Researcher: The target is a lipocalin-like domain-containing protein from Vibrionaceae, possibly one domain of it: MKRLLLIAFSVALVACSATEETKVHPKIKVDRSLFSGTWRCATPENSEDNEISYDGKTTYANNGLLNGQALFIIEMPDGSGGFVYEVKINGTWELKHNEVHEYIDSVSVKSFNDASVPFEERFRKAIEETKVSVSTILAIDSKHLTWRSESGAVDSCIRVLE

The starting design is an 84-residue minibinder: MEDFKEIWEEFEKAERLRGLDLEELLKELGDVVPVGNGRIAWMKDGEIYGVKFNFSSGEYDLYRLPPDSEAFKILEEIIRRRKR

Structure prediction before any mutation:
């Protein structure tokens, strides 16, 4: 229950996942101008055992505002079905060394199957009540970003050129 | 019980129709069925479509499922069953 409610914003609920953080990469100071812009981020392609998948596009504006739009897919392990949500967020962000801190101001959620509908508001509130999400940049260049969420998940992102 | 990996393999035998960005995809979706590993399928106007995110292009690859395929029959039943 709590895992489902918090997964959108990377809560470190699994102690075993936290052990990956003890193999610390040297902290890389990331230039704010390199991070700002629009990134398309998704869960890795070969994660067939993932209960939750997402793909999203988030704009990190120079003035510290963010807006994001993502598709979340939550699959039951037995193959009996799942939930599909569109999530939109607005908020603010800041970069502290190699940590991106996201502060959520507003969340909207739209269901894309009947199974999702009864849990839509609960899911929206769970995202909104997270309030702060912190991700650690592991690698970044002009086109690619790899970062780790608070849950320990590593996501890959591609810069959207517009 | 259901092996969505085999269903998706039938999608990949079909020709890729086009790429969609996320906003375009959200306009096309119907009542969707997840089919594993971030892949989804849905029915619209008697057709069954599916997408998978292509990380190399940054787009969703859109496929249409052949109506005479076994996967079409399976997905149609699942979609109908979930609507009551």

Where does it sit?

Modeller: Mainly against the target's strands, where L71, I73 and V84 lie among charged residues such as R40, D55 and E75, beside a loop carrying F112 and N113. Every structure and outcome here is computed, and none is measured. Each trial is compared with the reference, the best design so far.

Researcher: The first trial combines L26N and R82H. Binder L26, on the second helix, rests against target Q69, E86 and F112, while R82 hydrogen-bonds to the backbone of target S80.

Modeller: It ranks lower, with no reliable placement. Losing either the nonpolar contact or the hydrogen bond could be responsible.

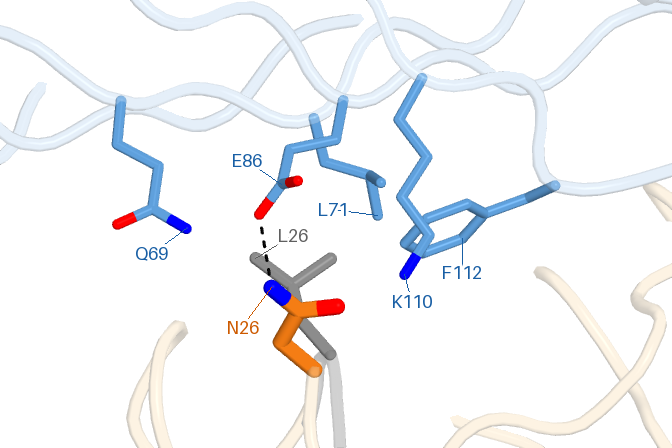
L26N near target Q69, E86 and F112, with the old side chain gray, the new one orange and target residues blue. The close-ups each come from a single predicted structure, whose polar contacts are dashed; some don't hold up in repeat predictions, and the text doesn't count them.

Researcher: What about L22E with F53A? L22 touches target Q69, and F53, on a binder strand, lies against target R40, A42 and D55.

Modeller: That pair is predicted to bind worse. Its position is uncertain, and both replacements remove hydrophobic surface, so neither can be singled out.

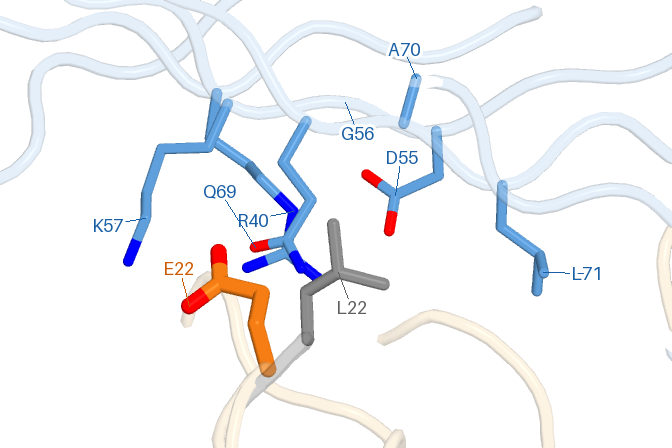
L22E near target K57 and Q69, with the variant laid onto the earlier design's pose.

Researcher: And L26S with R82I, again altering the contacts with target F112 and S80?

Modeller: The ranking is about the same. S26 grazes target K110 and F112, and I82 grazes S80 and G81. Binder F55 and Y60 pick up target C41 and L71, which may compensate.

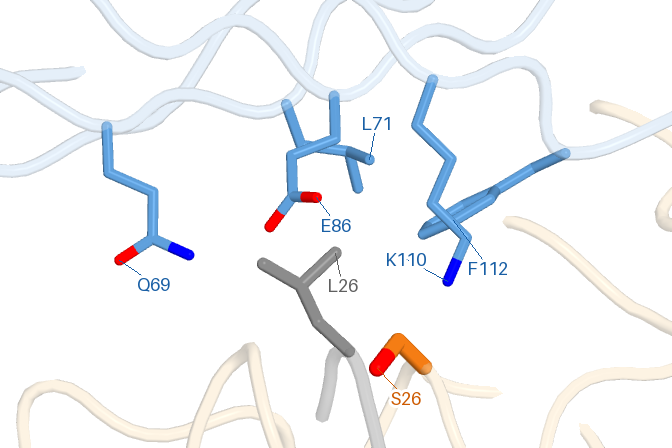
L26S near target K110 and F112.

Researcher: Next come E2H and L26H. E2, on the first helix, only brushes target G79; L26 lies against F112 and its neighbours.

Modeller: They are expected to hurt, and no dependable pose emerges. Histidine may be too polar for position 26, though E2H could contribute.

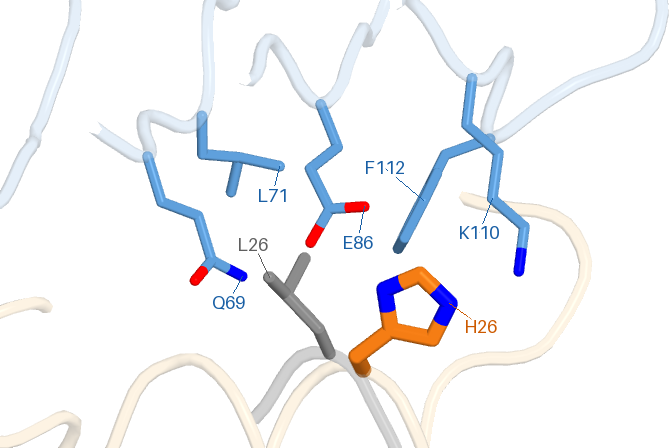
L26H near target Q69, E86 and F112.

Researcher: What does L26A do alone at that patch?

Modeller: It is inferior by the score, and the binder's placement is unclear. Leucine's bulk probably matters, although the serine variant held level in combination with R82I.

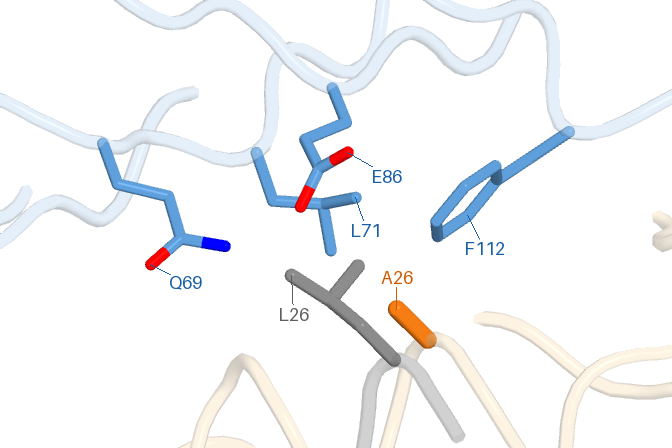
L26A near target Q69, L71, E86 and F112.

Researcher: V35I changes a residue on the second strand that just reaches target E75.

Modeller: Predicted binding is essentially unchanged. Isoleucine also only skims E75, so the added carbon seems to find little to cover.

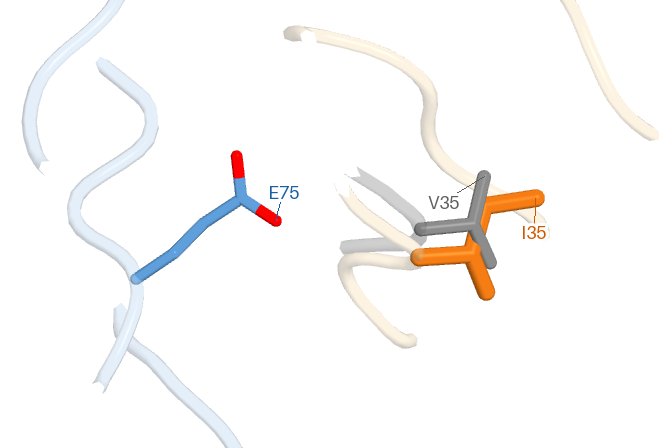
V35I beside target E75.

Researcher: How about E23D and K83E? They make faint contact with target Q69 and D114, respectively.

Modeller: The pair ranks level with the reference. D23 forms a salt bridge with target K57, and E83 still grazes D114. The contacts don't explain why the bridge brings no net gain.

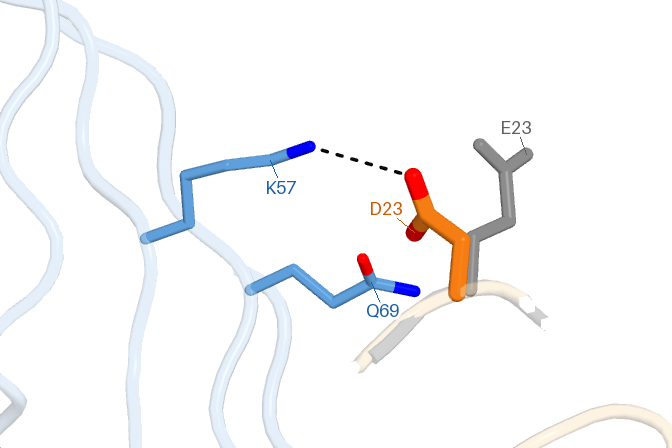
E23D near target K57 and Q69.

Researcher: Now L26S with F53E, replacing the residues against target F112 and against R40, A42 and D55.

Modeller: This is predicted to diminish binding, and the pose is unresolved. Glutamate may be repelled by target D55, but L26S confounds that reading. The starting design remains the reference.

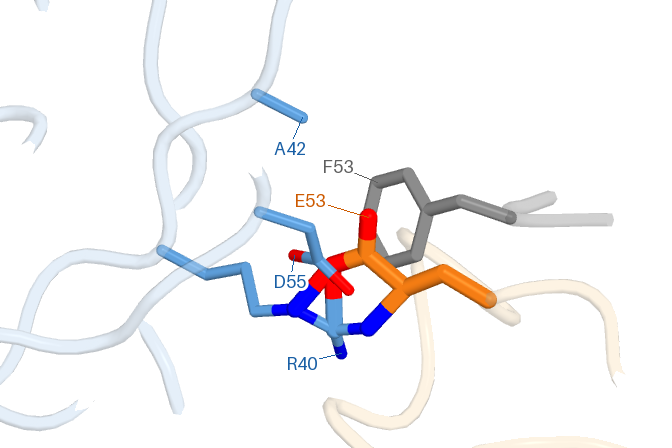
F53E near target R40, A42 and D55.

Researcher: What of E2S and L26F? E2 brushes target G79, and L26 meets Q69, E86 and F112.

Modeller: The variant is superior by the score and becomes the reference, carrying both forward. S2 has no persistent contact, while F26 keeps leucine's partners and adds target A70 and L71. Binder Y60 also reaches L71, though F55 loses target I158. The larger ring plausibly fills the patch more fully, but its effect isn't isolated.

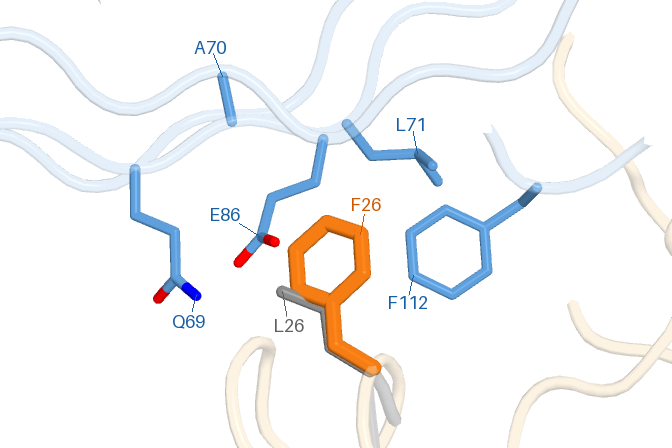
L26F among target Q69, A70, L71, E86 and F112.

Researcher: Then L29A and G58R. L29, in a loop, leans on target F112, and the G58 backbone hydrogen-bonds to target R40.

Modeller: They rank far lower. A29 still touches F112, and R58 keeps the bond and adds target I158, so the contacts don't account for the drop. Less cover for F112, or a positive charge near R40, might.

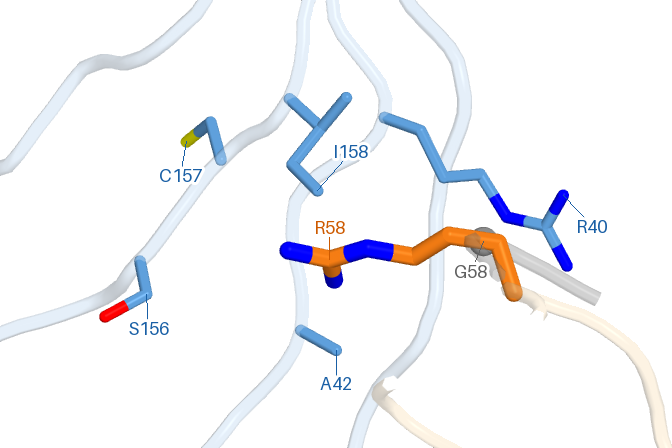
G58R near target R40, A42 and I158.

Researcher: And L29G with G36R? Besides L29 on target F112, this involves G36, whose backbone hydrogen-bonds to target E75.

Modeller: The design is predicted to bind much worse, without a trustworthy pose. Glycine removes the side chain against F112, and arginine may not fit at 36 despite the acidic surroundings.

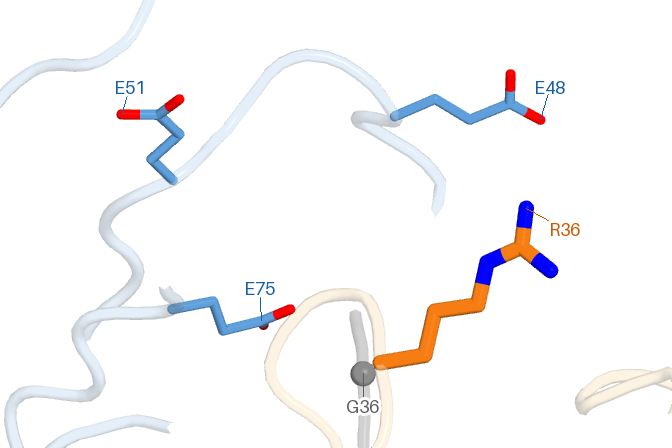
G36R near target E48, E51 and E75.

Researcher: Consider F26Y with K83E. F26 covers the target patch around L71 and F112, and K83 grazes D114.

Modeller: That is expected to hurt greatly, and the placement becomes uncertain. K83E was tolerated alongside E23D, so suspicion falls on tyrosine's hydroxyl, which may lack room or a partner.

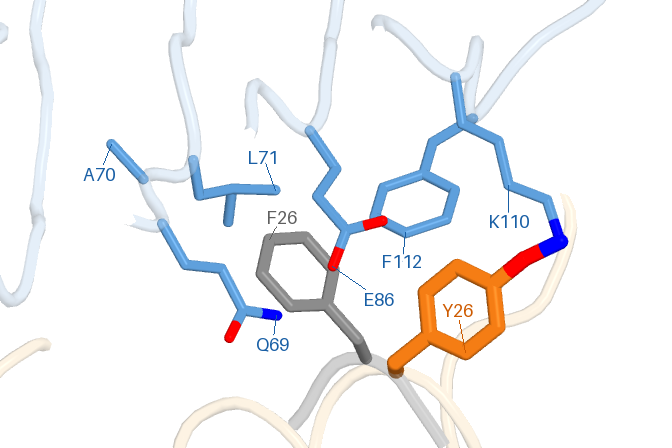
F26Y near target A70, L71, E86 and F112.

Researcher: What happens with F53K alone, where the ring lies against target R40, A42 and D55?

Modeller: It is predicted to boost binding and joins the reference. K53 lies along target D55 and forms a salt bridge with it, which apparently outweighs the like charge of nearby R40. Binder F55 gains target E45, while L22 leaves target Q69 and P34 leaves I73 and E75.

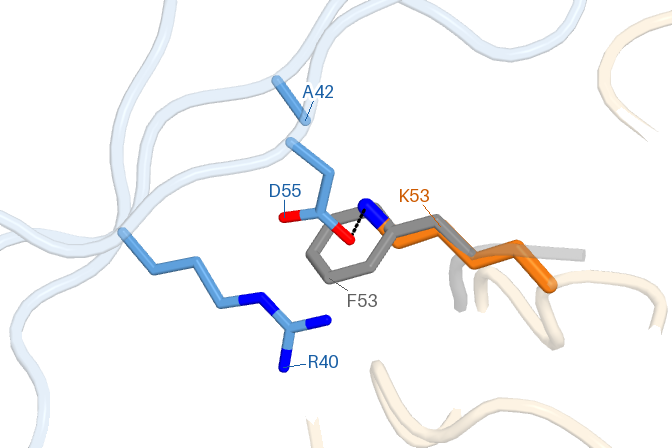
F53K near target R40, A42 and D55.

Researcher: Next are L22G and N37D. L22 now rests on target G56, and N37 makes a backbone hydrogen bond to target E75.

Modeller: The result is far inferior by the score. G22 only skims target Q69. D37 keeps its bond, but binder G38 loses one to E75, while P34 regains I73 and E75. Glycine may weaken the helix and its packing, or aspartate may repel E75.

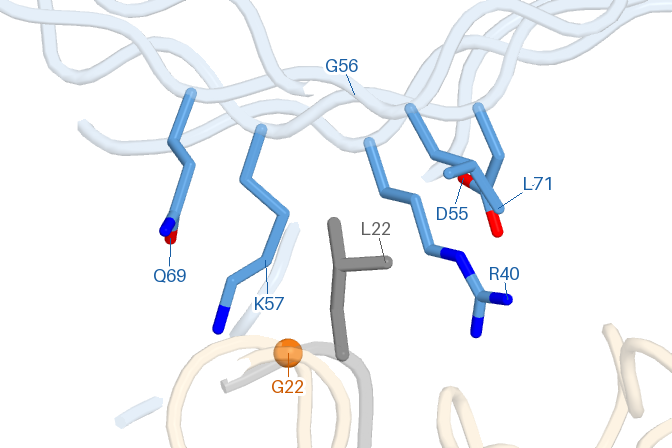
L22G near target G56, K57 and Q69.

Researcher: What about M1L and F4V, both at the binder's N-terminus and in light contact with target G79?

Modeller: There is no appreciable change in rank. Neither new residue keeps a lasting contact, suggesting those light touches contribute little.

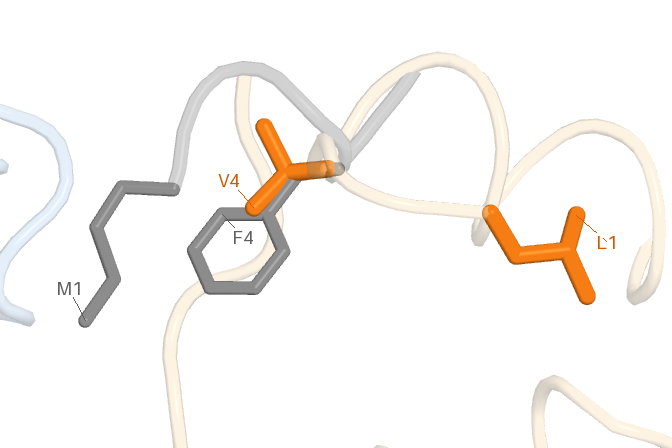
M1L and F4V, with the old binder laid onto the new pose and no target residue close enough to draw.

Researcher: And M1F with V32T? M1 grazes target G79. V32, on the second strand, sits against target V84 and F112 and pairs backbone to backbone with F112.

Modeller: They are expected to help, and both enter the reference. F1 settles against G79. T32 keeps valine's contacts and adds hydrogen bonds to the F112 backbone and to N113. Binder P34 regains target I73 and E75, and I40 reaches L71, though G38 loses its bond to E75. Threonine probably suits this spot because it has valine's branched shape plus a hydroxyl, but F1 may share the credit.

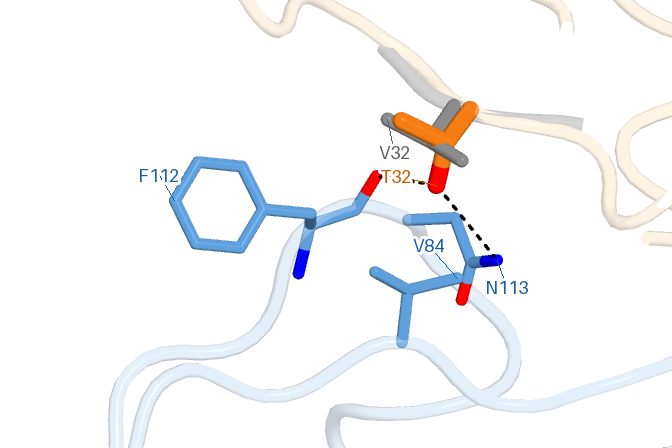
V32T beside target V84, F112 and N113.

Researcher: Which design is best overall?

Modeller: The one carrying M1F, E2S, L26F, V32T and F53K. It ranks far higher than the start, with a confidently predicted interface: FSDFKEIWEEFEKAERLRGLDLEELFKELGDTVPVGNGRIAWMKDGEIYGVKKNFSSGEYDLYRLPPDSEAFKILEEIIRRRKR

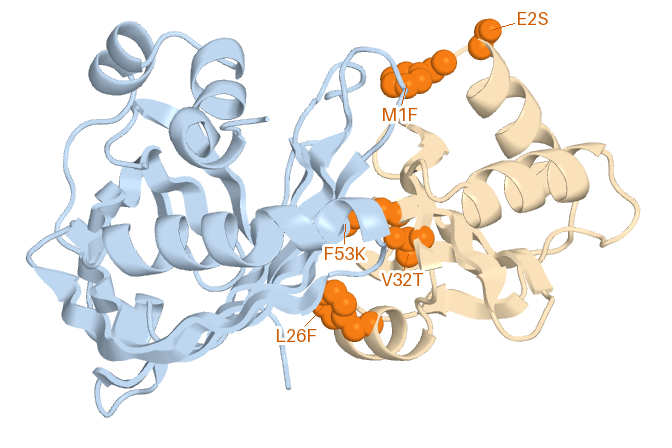
The whole final complex, target pale blue and binder pale orange, with side chains that differ from the start as orange spheres.

Researcher: What does this target want from a binder?

Modeller: The predictions favor nonpolar cover for the target's L71, I73, V84 and F112, supplied by binder F26, L29, P34 and I40. They favor threonine at 32, bonding to the target's F112 and N113 loop, and lysine at 53, joining binder Y60 at target D55. The best design also keeps L22, sets F1 against target G79 and E23 against K57, and retains G36 and G58, whose backbones bond to target E75 and R40.

They disfavor alanine at 26. With less certainty, because the replacements came in pairs, they also disfavor asparagine, histidine or tyrosine there, loss of leucine at 22 or 29, alanine or glutamate at 53, aspartate at 37, and arginine in place of either glycine.